The target is ABC-three component system middle component 6, from Acinetobacter.

Target sequence: MLILTERNPETSLYYLGSEILKILSEQDGDLYLSEIYKLISKKNIIGLNRVILSLDWLFMIGLVEESEQGKITLCT

Starting minibinder sequence: MSREEAARRARYYLLFHTALEEYGLESESTSDRESAEAILRITERRLEELEAAGLPEEAEFFSKLARILRSFLDDLEAEAA

Structure prediction before any mutation:
Amino acid sequence: MLILTERNPETSLYYLGSEILKILSEQDGDLYLSEIYKLISKKNIIGLNRVILSLDWLFMIGLVEESEQGKITLCT
Amino acid sequence: MSREEAARRARYYLLFHTALEEYGLESESTSDRESAEAILRITERRLEELEAAGLPEEAEFFSKLARILRSFLDDLEAEAA
């Protein structure tokens, strides 16, 4: 298993955040975390902790929102 | 966004990020289920602390995260069946 570097966590979170936004825009709807994680895992060896941290960051800056209980969508 | 709201959001990001980094360093080899359960515990603790501190907008932020994590755990159980 490839170990992800921690030297540039902001760069990693920013990049992973952009991948999450791309997935949400491509799916034309809302997704559960499990669906997002599955799609990201196809492209990257990345831990769930990092996905959740990036997602939390996207919530904090207002780019994503919970559309239904547990589902995630882009903010318009 | 107001300066006050931005400062509150930055504080939550820092608190959550610090706790998650601490957990992540200890759990790099744990299963996704164990990771989600541990993060949920951290999230629920932060929610309780924020409610006790009288910070409901911040608490709502962690309520959303807790719901997302519970849904993830439910999906893992459904796939295991």

All structures and changes in binding described here are computational predictions, not experimental observations.

The first design, F16Y+L69I, is about as likely to bind, by the model, as its parent, the starting sequence. In binder helix 1, Phe16 lies against target Ile52, Leu53 and Asp56, whereas the more polar Tyr16 keeps only Asp56. In helix 3, Ile69 meets target Ile52 as leucine does. Binder Arg9 also loses its hold on target Met60, including a backbone hydrogen bond. These losses carry no evident net cost, and the parent is retained.

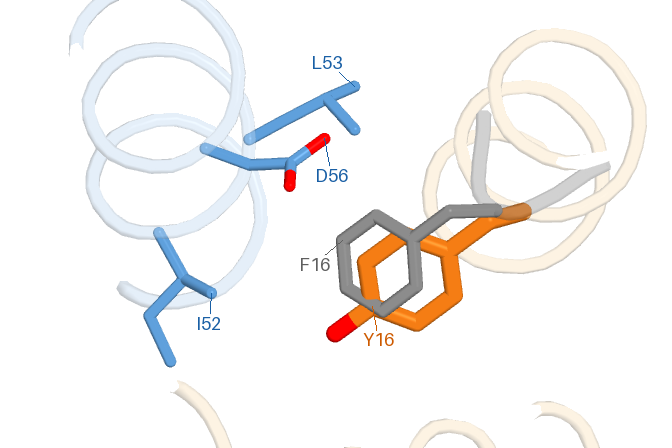
F16Y beside target Ile52, Leu53 and Asp56, with the old side chain in gray, the new one in orange and target residues in blue. In every panel, a dashed line is a polar contact in that particular model; the discussion ignores those that don't recur across predictions.

I39L+D75L is far inferior by the score and is discarded. In the parent, Ile39 of helix 2 rests on target Asn49 and Ile52, and Asp75 of helix 3 hydrogen-bonds to target Ser34. The variant cannot be placed reliably on the target, so its contacts are unknown. A leucine side chain cannot form that hydrogen bond, and altered branching at position 39 may fit poorly, but the two effects cannot be separated.

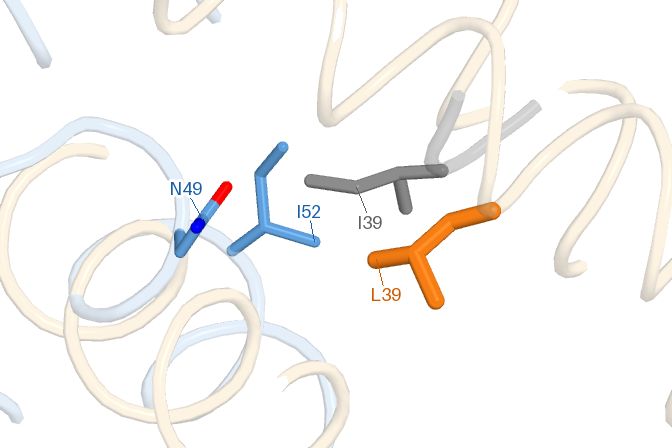
I39L near target Asn49 and Ile52, with the variant laid onto the parent's pose.

With Y13F+H17A, both in helix 1, the design is more likely to bind, by the model, and becomes the parent. Phe13 keeps the tyrosine's contacts with target Trp57 and Met60 and adds Leu13 and Leu53, while Ala17 still touches target Leu53. Elsewhere, binder Glu21 gains a salt bridge to target Arg50, and binder Ile39 and Leu65 reach target Leu48 and Asp56, respectively. Removing a hydroxyl and a bulky polar ring may together let the helix settle against this largely hydrophobic surface.

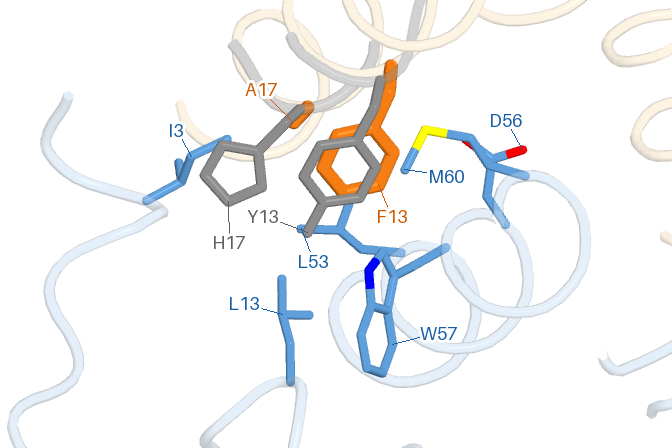
Y13F+H17A with target Leu13, Leu53, Trp57 and Met60 among the residues drawn.

F13A+D32N is inferior to this new parent by the score. Ala13 retains only target Met60, and binder Ala17, Ile39 and Leu65 also lose contacts. In helix 2, Asn32 touches target Tyr37 and Leu48 but lacks the hydrogen bond that Asp32 makes to Tyr37. A methyl group is probably too small to replace the ring, although the missing hydrogen bond may also contribute.

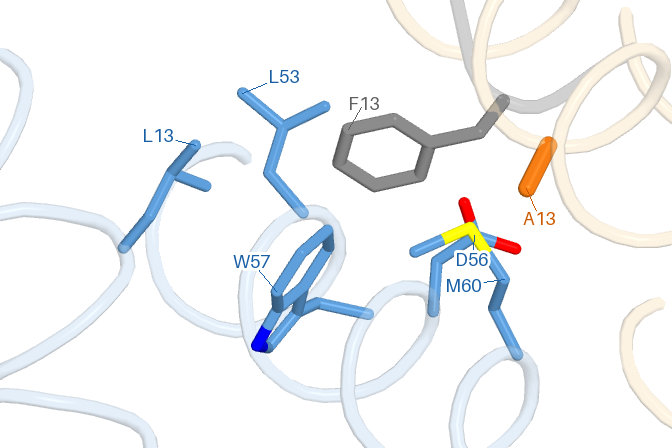
F13A among target Leu13, Leu53, Asp56, Trp57 and Met60.

At the same positions, F13I+D32E leaves the design less likely to bind, by the model. Isoleucine is hydrophobic, yet like alanine it reaches only target Met60. Glu32 preserves the negative charge and stays against target Tyr37, but the longer side chain makes no hydrogen bond to it. Shape and length therefore seem to matter beyond chemical class at one or both sites.

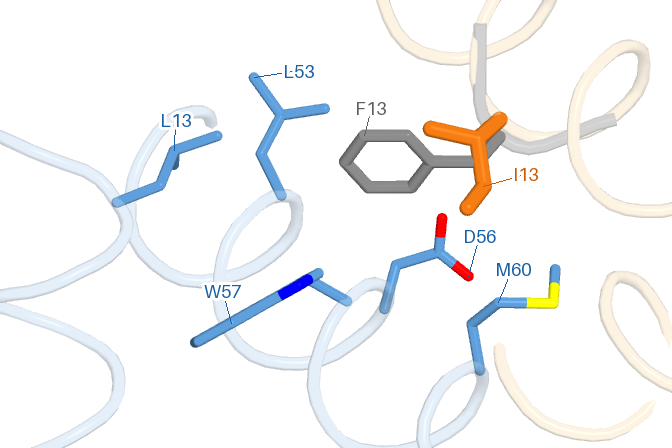
F13I with target Leu13, Leu53, Asp56, Trp57 and Met60.

By the score, Y12M+F72W is inferior to the parent. Met12 in helix 1 touches target Met60, where Tyr12 has no stable contact, and Trp72 in helix 3 meets the same target residues as Phe72: Leu33, Ser34, Tyr37 and Leu48. Target Leu55 exchanges binder Ile68 for Leu65, binder Arg67 leaves target Gln69, and binder Asp75 loses its hydrogen bond to target Ser34. The larger indole may disturb the seating of helix 3, though its effect is not isolated.

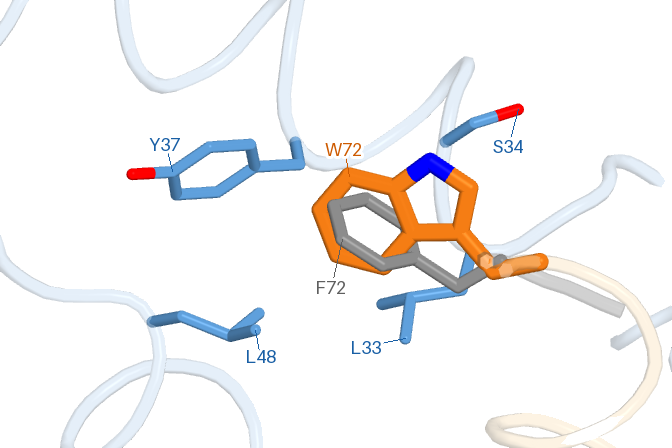
F72W beside target Leu33, Ser34, Tyr37 and Leu48.

The model rates F13L+F72M as less likely to bind, so the parent stands. Leu13 contacts only target Met60, and Met72 keeps target Leu33, Ser34 and Leu48 but loses Tyr37. The salt bridge from binder Glu21 to target Arg50 disappears, as does the contact of binder Ile68 with target Leu55. Both substitutions remove a flat aromatic ring, which probably spans these surfaces better than an aliphatic chain.

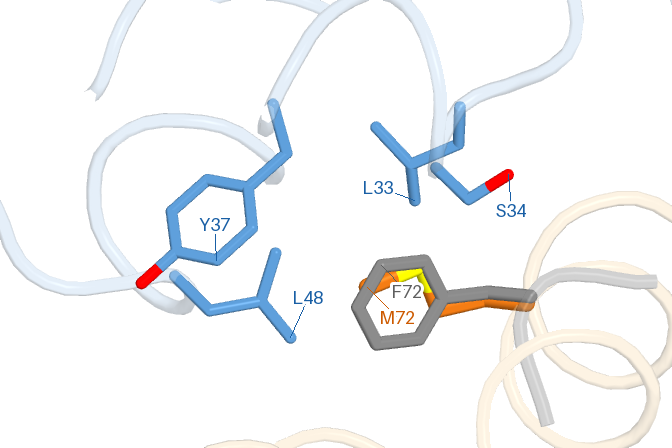
F72M beside target Leu33, Ser34, Tyr37 and Leu48.

The single substitution F61R, in helix 3, is superior by the score and is carried forward. Arg61 preserves the contacts of Phe61 with target Phe59 and Met60 and adds a salt bridge to target Asp56. Binder Leu65 also gains target Phe59. Arginine appears to suit this mixed site because its aliphatic stem can lie along the hydrophobic residues while its charged tip pairs with the carboxylate.

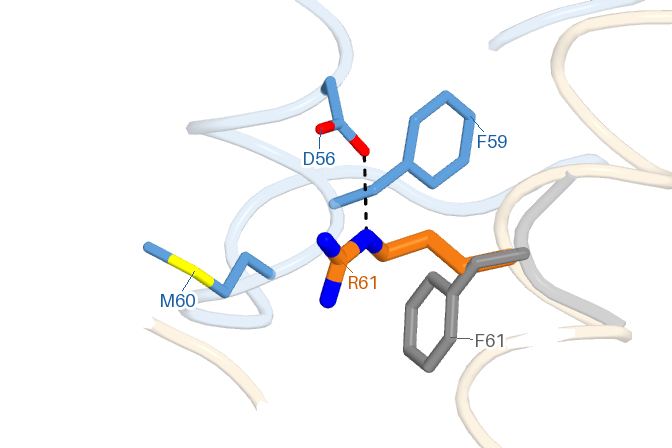
F61R with target Asp56, Phe59 and Met60.

F13I+E21Q yields a design that is less likely to bind, by the model. In this parent, Phe13 touches target Leu53, Asp56, Trp57 and Met60, whereas Ile13 meets just Met1 and Met60. Neutral Gln21, in helix 1, gives up the salt bridge to target Arg50 and only grazes target Ile3 and Asn49. Binder Phe16 gains target Leu53, apparently too little to offset the loss of the ring, the charge or both.

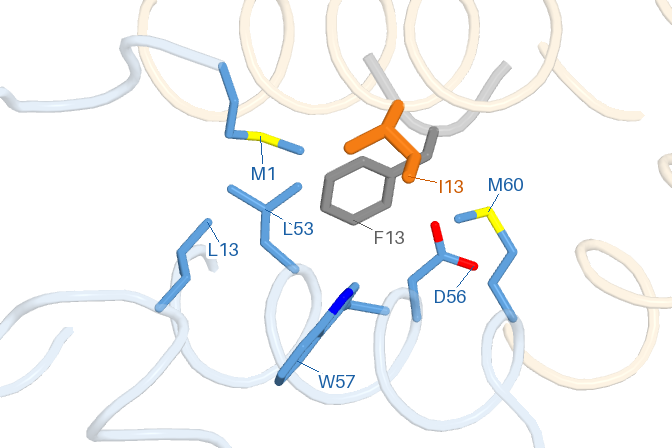
F13I among target Met1, Leu13, Leu53, Asp56, Trp57 and Met60.

S35A+L69F is markedly inferior by the score. Ala35 in helix 2 largely loses the contact that serine has with target Leu48, while Phe69 extends from target Ile52 to Leu33 and Leu48. Binder Arg9 gains a hydrogen bond to the target Met60 backbone, and binder Leu65 reaches target Leu55. These mostly added contacts do not explain the large decline; crowding by the new ring is one possibility.

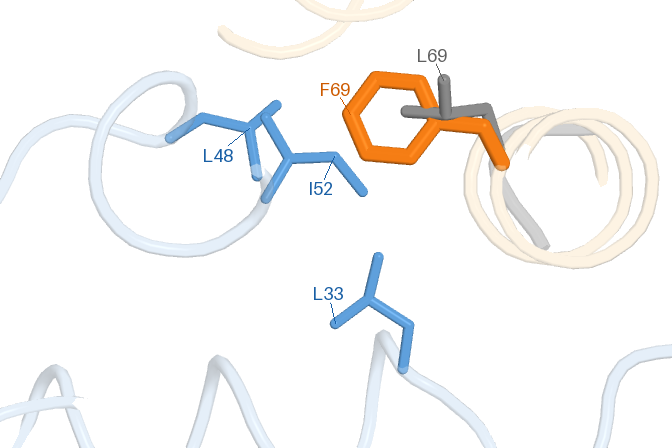
L69F near target Leu33, Leu48 and Ile52.

A10L+L69I makes the design more likely to bind, by the model, and both substitutions enter the parent. In helix 1, Leu10 rests against target Met60, which Ala10 scarcely reaches. Ile69 maintains the contact with target Ile52, and binder Lys64 loses target Phe59. Fuller hydrophobic coverage of Met60 is a plausible source of the gain, but neither substitution is tested alone.

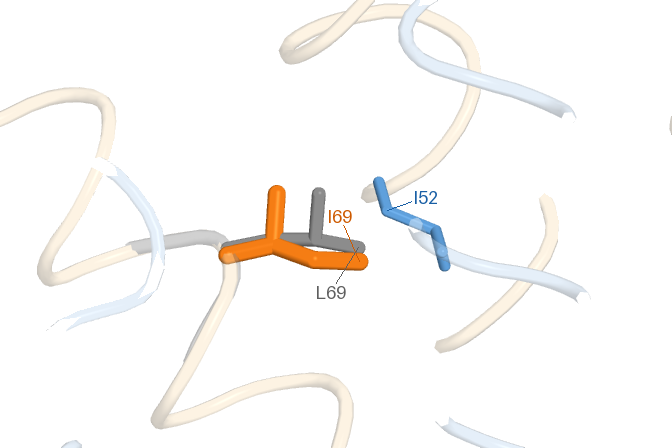
L69I beside target Ile52.

L65F, in helix 3, is far inferior to the updated parent by the score. Leu65 lies against target Asp56 and Phe59, and the phenylalanine adds Ile52 and Leu55. Binder Glu21 picks up target Leu2, while binder Arg61 loses target Met60. Since this is the only substitution, the penalty belongs to it. The ring may be too bulky for the space beside Arg61, so that touching more residues does not mean fitting better.

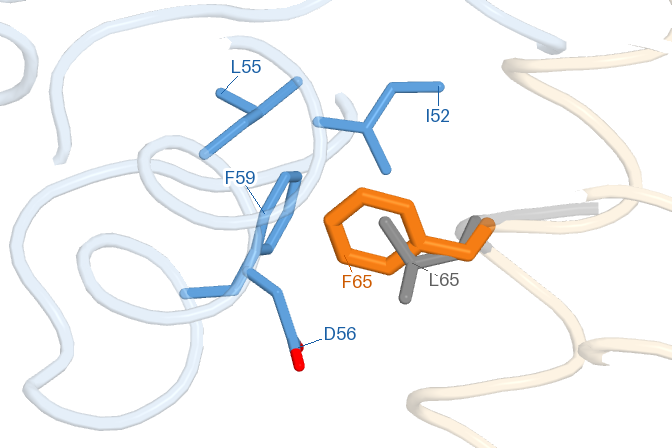
L65F among target Ile52, Leu55, Asp56 and Phe59.

E26D+F62Y is level with the parent by the score and is not adopted. Position 26, in helix 1, has no persistent target contact with either acidic residue. In helix 3, Tyr62 lies against target Asp56 and hydrogen-bonds to it, where Phe62 only brushes it, and binder Glu21 gains target Ile3. The new bond may merely repay the cost of removing water from the polar groups.

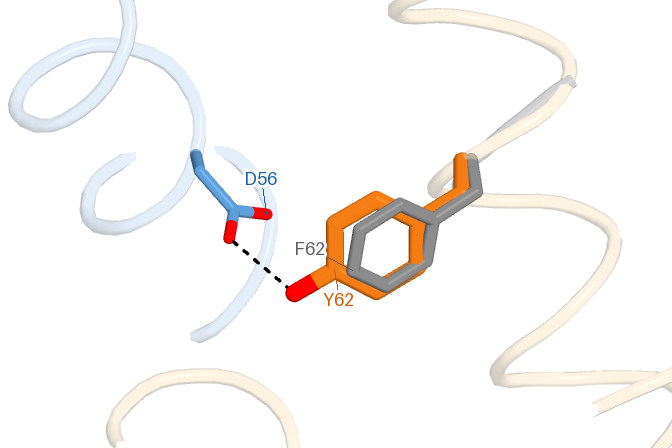
F62Y beside target Asp56.

The combination F16L+F62Y is less likely to bind, by the model. Phe16 covers target Ile52 and Asp56, but Leu16 makes only a glancing contact with Asp56. Tyr62 has no stable target contact here, although binder Lys64 regains target Phe59. Because F62Y is tolerated in the preceding design, loss of the ring at position 16 is the more probable cause.

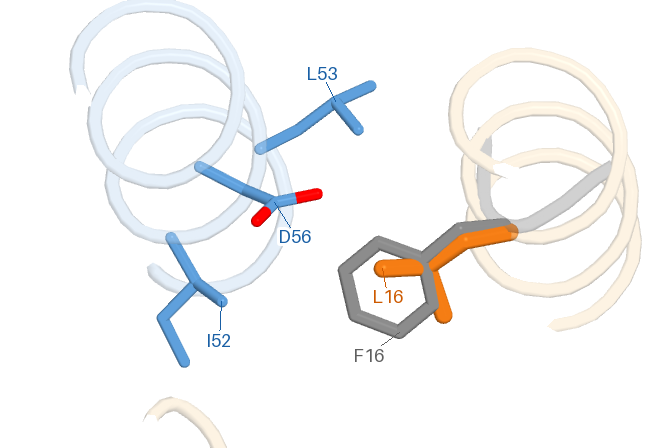
F16L near target Ile52, Leu53 and Asp56.

F16L+L65R is much less likely to bind than the parent, by the model. Leu16 again hardly reaches target Asp56. Arg65 forms a salt bridge with that aspartate but gives up the leucine's contact with target Phe59, and binder Arg61 loses both its own bridge to Asp56 and its contact with target Met60. The binder shifts, its Ala17 leaving target Leu53 and its Arg9 hydrogen-bonding to the target Phe59 backbone. A second arginine may compete for the same carboxylate, compounding the change at position 16.

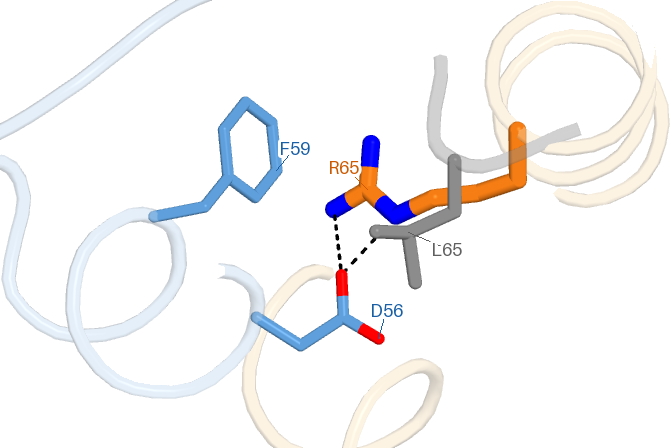
L65R with target Asp56 and Phe59.

By the score, the helix 3 pair S71F+F72I is far inferior. Phe71 keeps the serine's contact with target Tyr32 and adds Gln69 and Gly70. Ile72 retains target Leu33, Ser34 and Leu48 but, like methionine, misses Tyr37. Loss of that aromatic pairing may be costly, although the added bulk at position 71 could also account for the large drop.

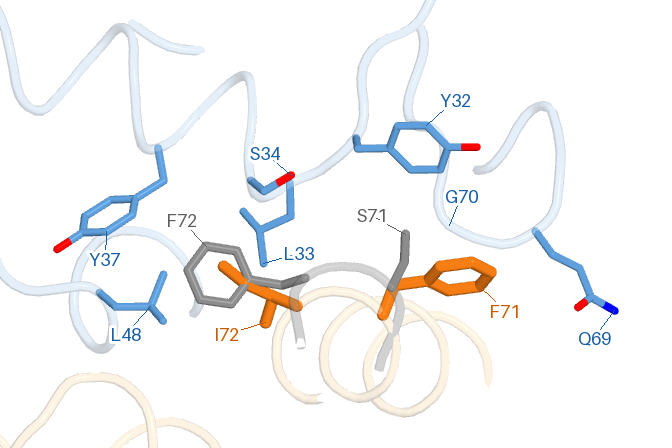
S71F+F72I among target Tyr32, Leu33, Ser34, Tyr37, Leu48, Gln69 and Gly70.

F16P alone makes the design far less likely to bind, by the model. Pro16 holds neither target Ile52 nor Asp56, and the losses spread along helix 1: binder Arg9 loses packing with target Met60, and binder Phe13 and Ala17 leave target Leu53. A new contact between binder Asp32 and target Leu48 does not compensate. Proline lacks the backbone amide hydrogen needed within a helix, so it probably distorts this segment as well as removing the ring.

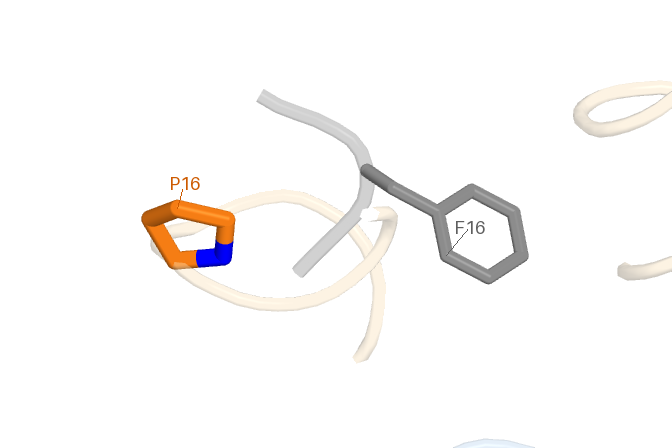
F16P, with the parent binder laid onto the new pose and no target residue near enough to draw.

A17I+D75W is inferior by the score. Ile17 adds target Leu13 to the existing Leu53 contact, while neighbouring binder Phe16 trades target Ile52 for Leu53. Trp75 lies against target Ser34 and Lys38 but lacks the aspartate's hydrogen bond to Ser34. Either extra bulk beside Phe16 or a large, mostly nonpolar ring at a polar site could be responsible.

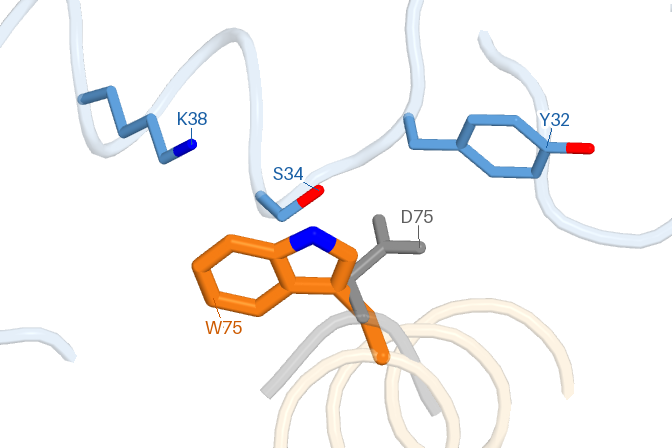
D75W near target Tyr32, Ser34 and Lys38.

With L20I, in helix 1, the design is about as likely to bind as the parent, by the model, and the parent is kept. Leu20 sits against target Leu53, whereas Ile20 only skims Asn49 and Leu53. Binder Phe16 gains target Leu53 and binder Glu21 gains target Leu2, which may balance the looser contact.

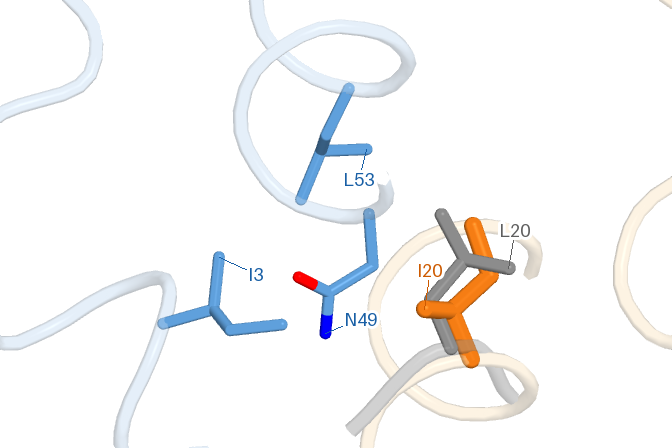
L20I near target Ile3, Asn49 and Leu53.

The best design overall carries A10L+Y13F+H17A+F61R+L69I. It is far superior to the starting sequence by the score, and its interface is predicted with confidence.

Final sequence: MSREEAARRLRYFLLFATALEEYGLESESTSDRESAEAILRITERRLEELEAAGLPEEAERFSKLARIIRSFLDDLEAEAA

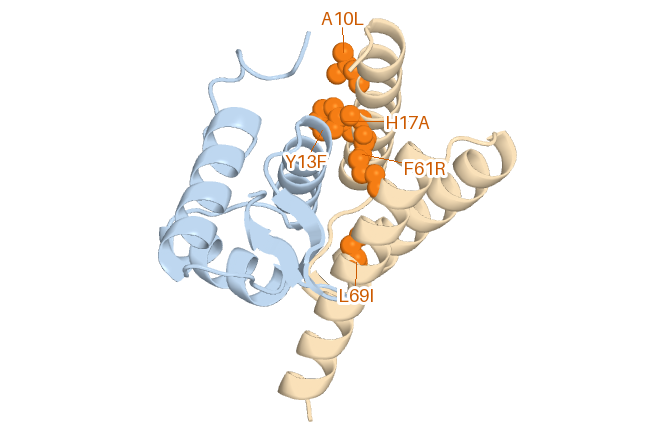
The final complex, with the target in pale blue, the binder in pale orange and side chains that differ from the start as orange spheres.

The predictions favor a binder that covers the target's hydrophobic surface with closely sized side chains and pairs with its polar groups. In helix 1, this means Phe13 against target Leu13, Leu53, Trp57 and Met60, and an aromatic residue at position 16 near target Ile52 and Asp56. A small Ala17 and a hydrophobic Leu10 accompany them, though each is introduced alongside another substitution. In helix 3, the model favors Arg61 as the partner of target Asp56, medium-sized aliphatic residues at positions 65 and 69 against target Phe59 and Ile52, and Phe72 against target Leu33, Tyr37 and Leu48. The best design also keeps Ile39 and Ile68 as hydrophobic contacts, hydrogen bonds from Arg9, Asp32 and Asp75 to the target's Met60 backbone, Tyr37 and Ser34, and salt bridges from Arg67 and Glu79 to target Glu66 and Lys38.

The predictions most clearly disfavor proline at binder position 16 and phenylalanine at 65. Paired substitutions also argue, less directly, against aliphatic replacements for the rings at 13, 16 and 72, extra bulk at 69 or 72, a second arginine directed at target Asp56, and removal of the binder's hydrogen-bonding aspartates.